A binder for this site on Beta-Ig-H3/fasciclin from Truepera radiovictrix faced a mixed chemical problem. It had to cover hydrophobic side chains presented by strands and helices while accommodating the charges and exposed backbone of the surrounding loops. The starting point was a helical minibinder of 72 residues.

Target sequence: MVGVEPTEPAFGTFSSALADEELADVRELLMQEGPYTVFVPGNAAFDAYFEARGITKEAFLASDEMPEIIRAHIALGKYNADTLLGNDTLTAENLNGDTLTISREGDDFYVNGVPVDGPVVEGTGNVKNGALHFLLGVIEP

Starting binder: SKISEMELLIKSLGRVEDAIDEKGIEDEKYWKKIVKEAKEEIKEYPDLIKDFEKLLNSMLKRIRKEAEKAKQ

Here is the predicted structure of the unmutated complex.
């Protein structure tokens, strides 16, 4: 019996992780009306995370921890620029049921202390069923 | 199959980020080609194109700023 699953080219570390079969339920959730907010670490943020932990991208993508980390970056609710700019501090609940604290220091925004890739201006992050922001680091439990 | 607008947006931005990682921000023809391809893939979602462009512009501004500082 021969079964070989094709390896698809990865386009961004977060996207590659989200495409994994272990996260099919998350992808299905994102098909719904939401609203949801996704905080996406950039590739450089992931590379720094990998270096700090002494692991490769491939080891992370295959790891038992990967699904929990991805779920940690997805929040219930719409935390777009209007909401962020209107508050000094907010809390949100991620898909693990954990609290994300969204804070502001001058013109910079942070999620559990992880900087948001700015600037956050009117219209930033708006999508049909929620919001999307890039992060400059990986949210760790 | 089907892919959510959120996942498609994340994938599209990731493609450009990978292209910049591969060839550098200075190879503008290369990553701009990838931007054009990414926008073609999402063109049936007009609101998504606007969101993609705003997020892309923010990302590019930061990357260009960091590249300029590295030259100094």
């Amino acid at each position: 019996m021969v079964g070989v699953e094709p390896t698809e080219p990865a386009f961004g570390t977060f996207s590659s992780a989200l495409a994994d079969e272990e996260l099919a339920d998350v992808r299905e959730l994102l098909m719904q009306e939401g609203p949801y907010t996704v905080f996406v670490p950039g590739n450089a943020a992931f590379d720094a995370y990998f270096e700090a932990r002494g692991i490769t991208k491939e080891a992370f993508l295959a790891s038992d921890e990967m699904p929990e980390i991805i779920r940690a970056h997805i929040a219930l609710g719409k935390y777009n620029a209007d909401t962020l700019l209107g508050n000094d501090t907010l809390t949100a609940e991620n898909l693990n049921g954990d609290t994300l604290t969204i804070s502001r220091e001058g013109d910079d925004f942070y999620v559990n202390g992880v900087p948001v890739d700015g600037p956050v201006v009117e219209g930033t992050g708006n999508v049909k069923n929620g919001a999307l922001h890039f992060l400059l680091g990986v949210i760790e439990p | 199959s089907k892919i959510s607008e959120m996942e498609l947006l994340i994938k599209s931005l990731g493609r450009v980020e990978d292209a910049i990682d591969e060839k550098g921000i200075e190879d503008e023809k290369y990553w701009k080609k990838i931007v054009k391809e990414a926008k073609e893939e999402i063109k049936e979602y007009p609101d998504l194109i606007k969101d993609f462009e705003k997020l892309l512009n923010s990302m590019l501004k930061r990357i260009r700023k960091e590249a300029e500082k590295a030259k100094q």

All structures and outcomes here were computed by structure prediction, and none was measured in an experiment. Each variant was made from, and compared with, the best design so far, called the baseline.

## Variant 1: positions 6 and 17

Mutating binder methionine 6 to glycine and glutamate 17 to valine made the modelled interface deteriorate sharply. Met6 had rested against target Val38, Val127 and Leu132, while Glu17 had hydrogen-bonded to the backbone of target Asn43. The variant could not be placed reliably. Lost hydrophobic cover, a lost polar partner or glycine's weakening of the helix could each have contributed.

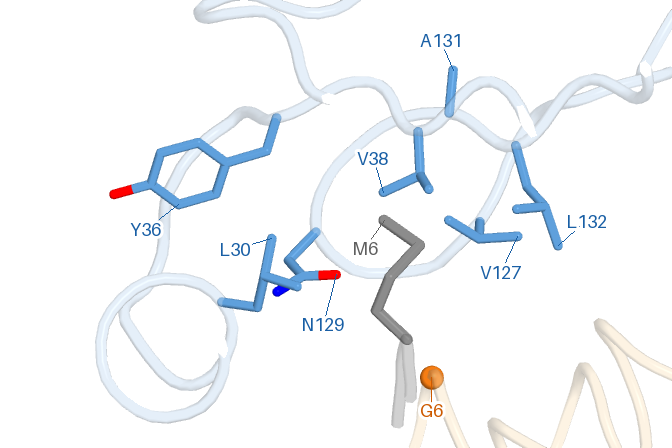
Methionine 6 to glycine near target Val38, Val127 and Leu132, with the old side chain gray, the new orange and target residues blue. Dashes in these pictures mark polar contacts in a single prediction; the text counts only contacts that most of the models share.

## Variant 2: position 4

With binder serine 4 changed to asparagine, the modelled interface deteriorated. The serine, in the loop before the first helix, had nestled against target Leu30 and Met31, whereas asparagine found no stable contact. The larger amide probably suited this nonpolar spot poorly.

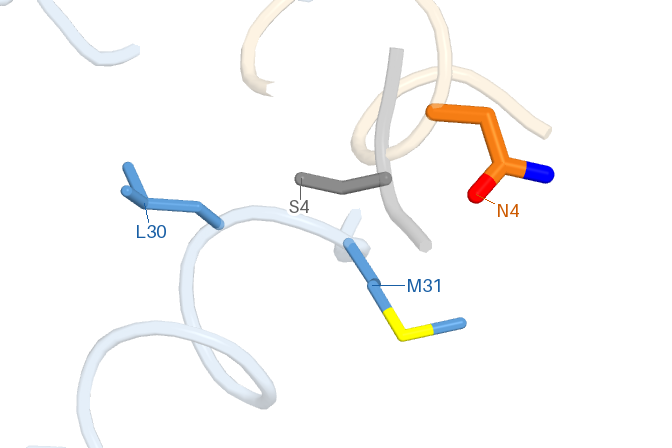
Serine 4 to asparagine beside target Leu30 and Met31.

## Variant 3: positions 21 and 62

The binder mutations aspartate 21 to glutamate and arginine 62 to lysine caused the modelled interface to deteriorate. Glu21 kept the hydrogen bond to target Asn43 but approached the like charge of target Asp47. Lys62 still touched target Asp117, without arginine's salt bridge or its contact with Leu136, and binder Met59 left target Phe134. Conserving charge had not conserved the interactions.

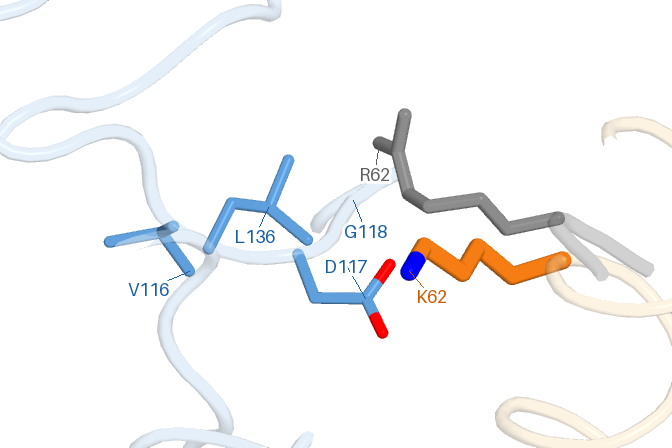
Arginine 62 to lysine near target Asp117 and Leu136.

## Variant 4: positions 15 and 62

Binder arginine 15 became histidine and arginine 62 became phenylalanine, and the modelled interface deteriorated. His15 stayed against target Phe11. Phe62, in the third helix, retained contact with target Leu136 but could form no salt bridge with Asp117. Distant contacts also rearranged, leaving the cause uncertain.

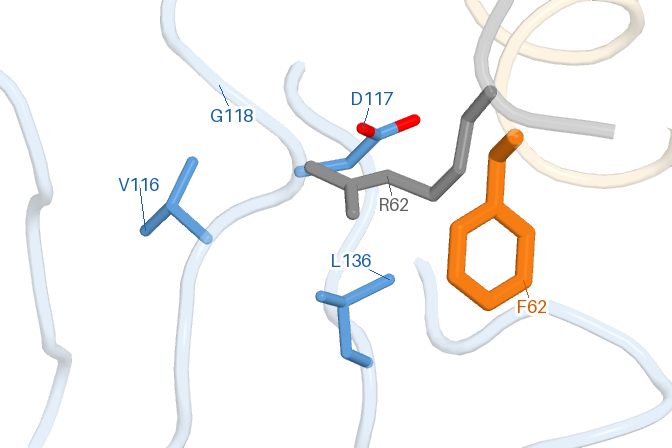
Arginine 62 to phenylalanine near target Asp117 and Leu136.

## Variant 5: positions 5 and 11

Changing binder glutamate 5 to arginine and lysine 11 to arginine improved the modelled interface. The contacts did not explain this: a salt bridge with target Lys128 gave way to neighbouring positive charges, and Arg11 lay against target Phe11 as lysine had. Arginine's flat guanidinium group may have suited the aromatic ring better, but neither mutation was tested alone. Both entered the baseline.

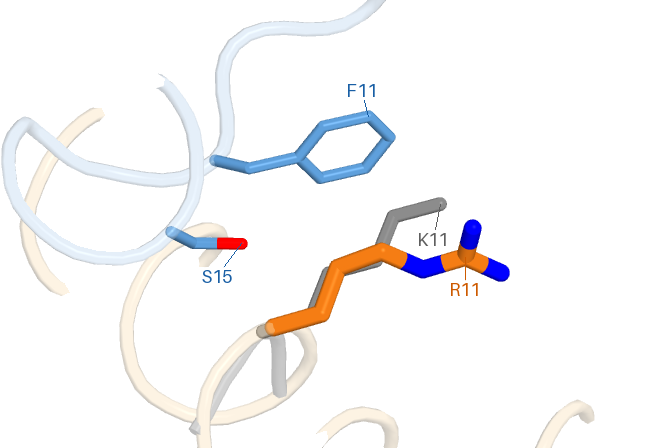
Lysine 11 to arginine beside target Phe11 and Ser15.

## Variant 6: positions 17 and 58

A large deterioration of the modelled interface followed the binder mutations glutamate 17 to asparagine and serine 58 to asparagine. The shorter Asn17 met target Ala10 instead of Gly42 and Asn43, giving up the backbone hydrogen bond. Asn58 bonded to target Thr124, where serine had only grazed Asp117. Binder Ile10 also lost target Ser15 and Val38, and binder Arg11 left target Phe11, suggesting that the first helix sat less well.

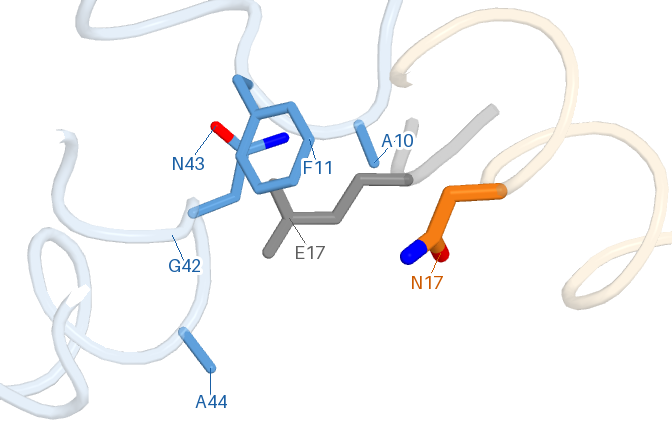
Glutamate 17 to asparagine near target Ala10, Gly42 and Asn43.

## Variant 7: position 2

When binder lysine 2 was replaced by leucine, the modelled interface deteriorated markedly. Leucine touched target Met31 as lysine had, but the binder shifted, and its Asp18 lost a hydrogen bond to the backbone of target Phe11. Although leucine is a natural partner for methionine, the effect evidently extended beyond that contact.

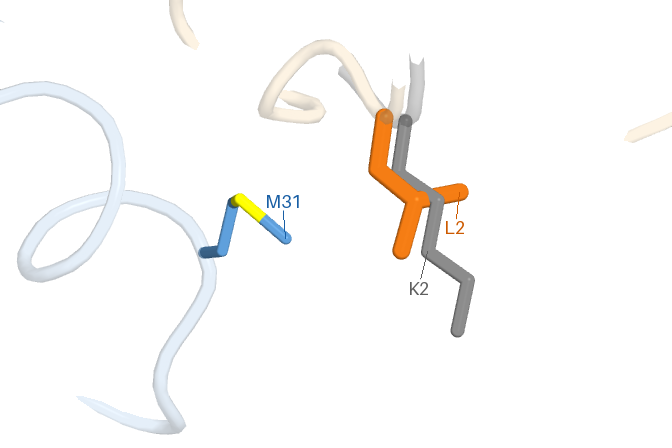
Lysine 2 to leucine beside target Met31.

## Variant 8: positions 11 and 15

The modelled interface deteriorated greatly on mutating binder arginine 11 to histidine and arginine 15 to asparagine. The arginines, one helical turn apart, had both leaned on target Phe11, which their replacements only brushed. Long side chains seemed better able to cover this loop residue.

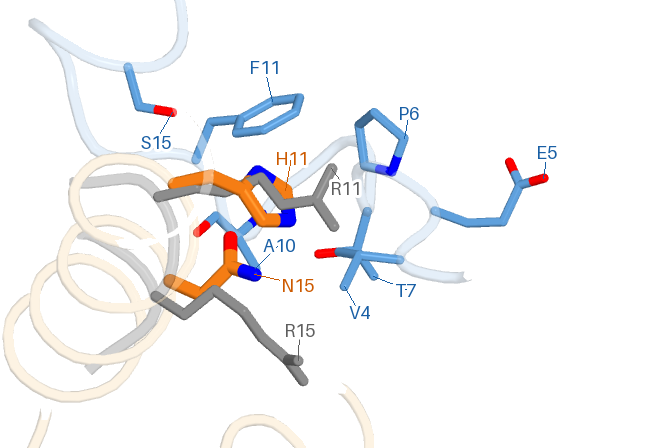
Arginine 11 to histidine and arginine 15 to asparagine near target Ala10, Phe11 and Ser15.

## Variant 9: positions 17 and 54

With binder glutamate 17 changed to glutamine and lysine 54 to arginine, the modelled interface deteriorated. Gln17 turned from target Gly42 and Asn43 toward Asp117 and Phe134. Arg54 closed on target Gly123, which lysine had scarcely reached, and bonded to the Asn126 backbone. These gains apparently failed to offset losses along the first helix, including the contact of binder Arg15 with target Phe11.

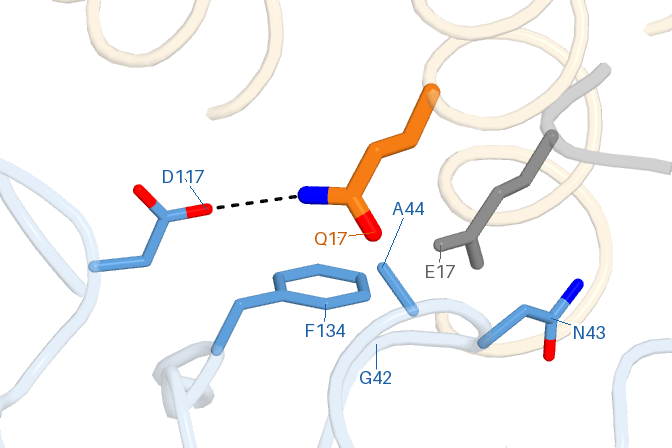
Glutamate 17 to glutamine among target Gly42, Asn43, Asp117 and Phe134.

## Variant 10: positions 6 and 51

Mutating binder methionine 6 to leucine and aspartate 51 to glycine improved the modelled interface. Leu6 kept target Val38 and Val127, exchanging Gly130 and Leu132 for Tyr36. Gly51 gave up aspartate's contact with target Val127 and only skimmed Asn126. Binder Arg5 and Leu48 now reached Val127, and binder Asp47 bonded to the backbone of target Lys128. Removing a carboxylate beside the valine may have let this loop settle closer, though leucine's share could not be separated. Both mutations were carried forward.

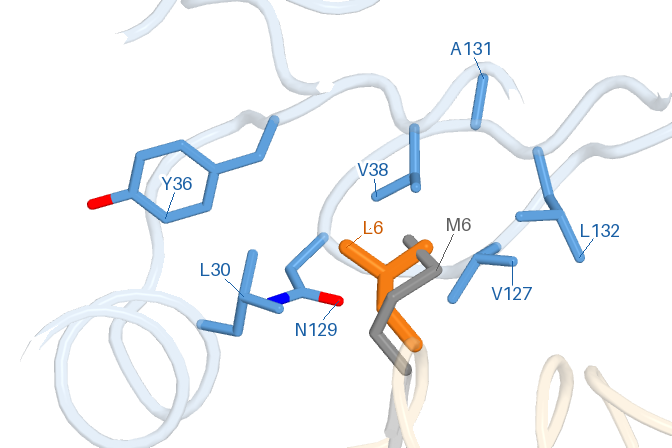
Methionine 6 to leucine near target Tyr36, Val38, Val127 and Leu132.

## Variant 11: positions 7 and 11

Binder glutamate 7 was mutated to phenylalanine and arginine 11 to glutamate, and the modelled interface deteriorated severely. No dependable binding arrangement emerged. Glu7 had lain against target Leu18 and Arg27, and Arg11 against target Phe11. Plausibly, the bulky ring fitted badly or the new carboxylate was a poor partner for an aromatic face.

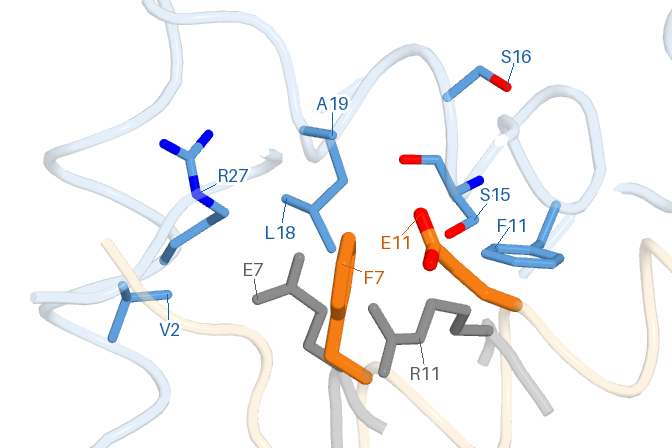
Glutamate 7 to phenylalanine and arginine 11 to glutamate, overlaid on the baseline pose near target Phe11, Leu18 and Arg27.

## Variant 12: positions 2 and 7

Changing binder lysine 2 to histidine and glutamate 7 to lysine led to a steep deterioration of the modelled interface. The binder's position became uncertain. Lys7 may have been repelled by target Arg27, whose charge glutamate had complemented, but replacing the lysine beside target Met31 could also have been responsible.

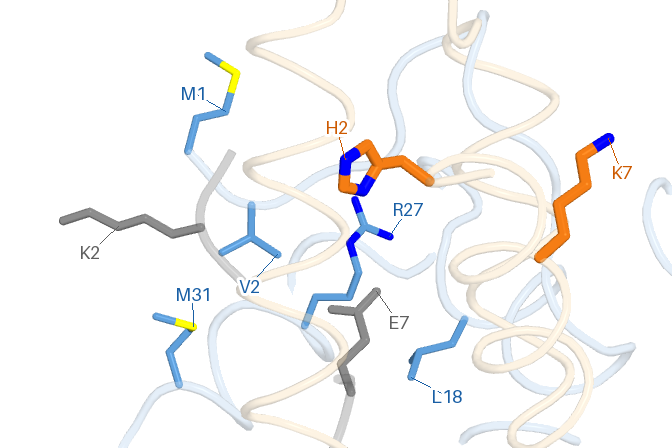
Glutamate 7 to lysine and lysine 2 to histidine, overlaid on the baseline pose near target Leu18, Arg27 and Met31.

## Variant 13: positions 15 and 62

The modelled interface deteriorated substantially with binder arginine 15 mutated to glutamine and arginine 62 to leucine. Gln15 left target Phe11 and made only glancing contact with Ala10. Leu62 stayed against target Asp117 and Leu136 without the salt bridge, and binder Arg5 lost target Val127. Uncovering Phe11 was one plausible cause.

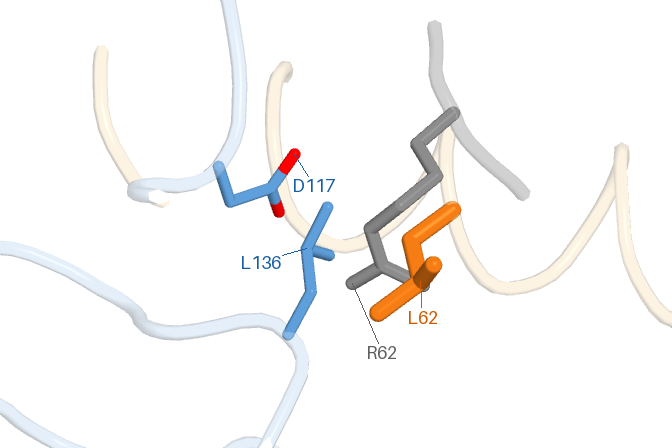
Arginine 62 to leucine beside target Asp117 and Leu136.

## Variant 14: position 2

Binder lysine 2 to leucine, now applied to the updated baseline, made the modelled interface deteriorate sharply. Where lysine had lain against target Met31, the leucine variant had no reliable placement at all. Failure in both backgrounds implicated this position, although the contacts did not reveal why.

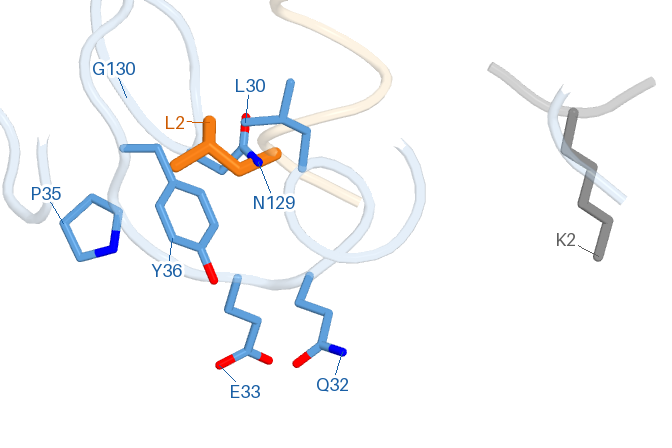
Lysine 2 to leucine, overlaid on the baseline pose near target Leu30, Glu33 and Tyr36.

## Variant 15: positions 17 and 62

Mutating binder glutamate 17 to glutamine and arginine 62 to tyrosine left the modelled interface essentially unchanged. This time Gln17 preserved the hydrogen bond to the backbone of target Asn43. Tyr62 touched target Leu136 and gave up Asp117, while binder Ser58 gained a bond to the backbone of target Gly118. Neither original charge appeared indispensable in this combination, but the baseline was retained.

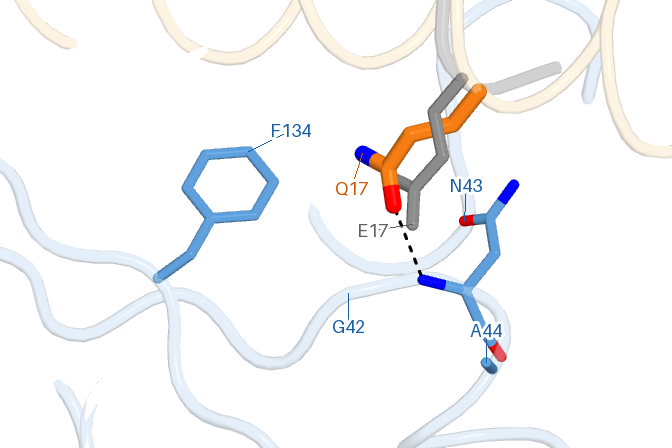
Glutamate 17 to glutamine near target Gly42, Asn43 and Phe134.

## Variant 16: positions 13 and 15

After binder leucine 13 became phenylalanine and arginine 15 became glutamate, the modelled interface deteriorated heavily. Each kept its partner, target Phe134 and Phe11 respectively, so the contacts offered no explanation. Crowding at position 13 and charge reversal beside an aromatic ring remained possibilities.

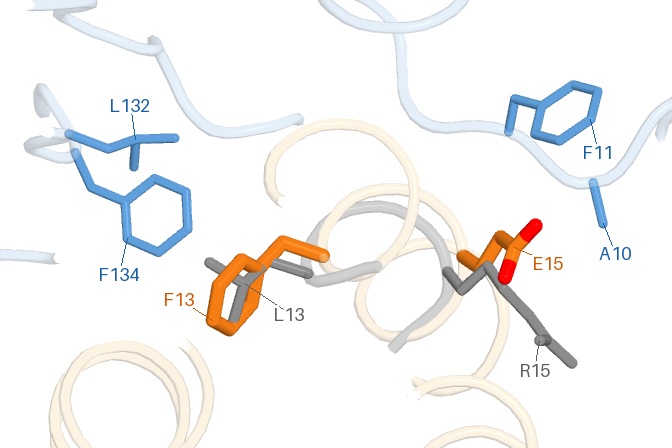
Arginine 15 to glutamate and leucine 13 to phenylalanine near target Phe11, Leu132 and Phe134.

## Variant 17: position 58

The mutation of binder serine 58 to isoleucine improved the modelled interface. Serine had hydrogen-bonded to the backbone of target Pro119, whereas isoleucine lay against Asp117 and Gly118. Covering this loop with a branched hydrocarbon was apparently worth more than an exposed hydrogen bond, for which water competes. The mutation was kept.

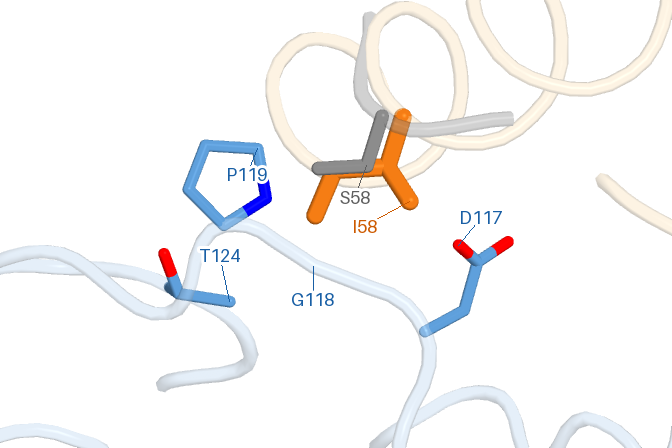
Serine 58 to isoleucine beside target Asp117, Gly118 and Pro119.

## What the predictions favored

Variant 17 was the best design overall, carrying binder Arg5, Leu6, Arg11, Gly51 and Ile58. Its modelled interface was confidently predicted and greatly improved over the start.

Final binder: SKISRLELLIRSLGRVEDAIDEKGIEDEKYWKKIVKEAKEEIKEYPDLIKGFEKLLNIMLKRIRKEAEKAKQ

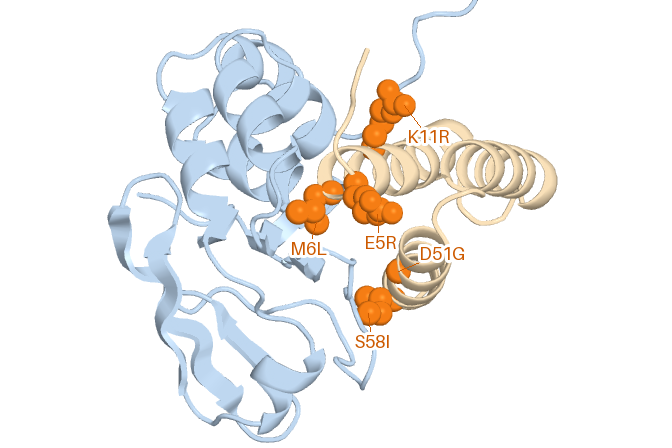
The final complex, with the target pale blue, the binder pale orange and side chains that differ from the start as orange spheres.

The predictions favored an aliphatic centre, with binder Leu6, Leu9, Ile10 and Leu13, supported by Leu55 and Met59, covering target Tyr36, Val38, Val40, Leu132 and Phe134. Several of these binder residues were never varied, so their role was inferred from contacts. Isoleucine at binder position 58 suited the target's Asp117 loop, and glycine at 51, paired with Leu6, suited the Val127 loop.

Around that centre, the favored binder had long, positive side chains at 11 and 15 against target Phe11, and glutamate at 7 beside target Arg27. Target Asn43 was best met by binder Asp18, Asp21 and a polar residue at 17 long enough to reach its backbone. Salt bridges were negotiable: binder Glu5 was dispensable, and Arg62 could give way to tyrosine alongside Gln17.

The clearest mutations to avoid were binder Lys2 to leucine and Ser4 to asparagine, each tested alone. On the weaker evidence of paired mutations, the predictions also disfavored glycine at binder position 6, an aromatic or positive residue at 7, phenylalanine at 13, shorter or acidic side chains at 11 and 15, and valine or asparagine at 17.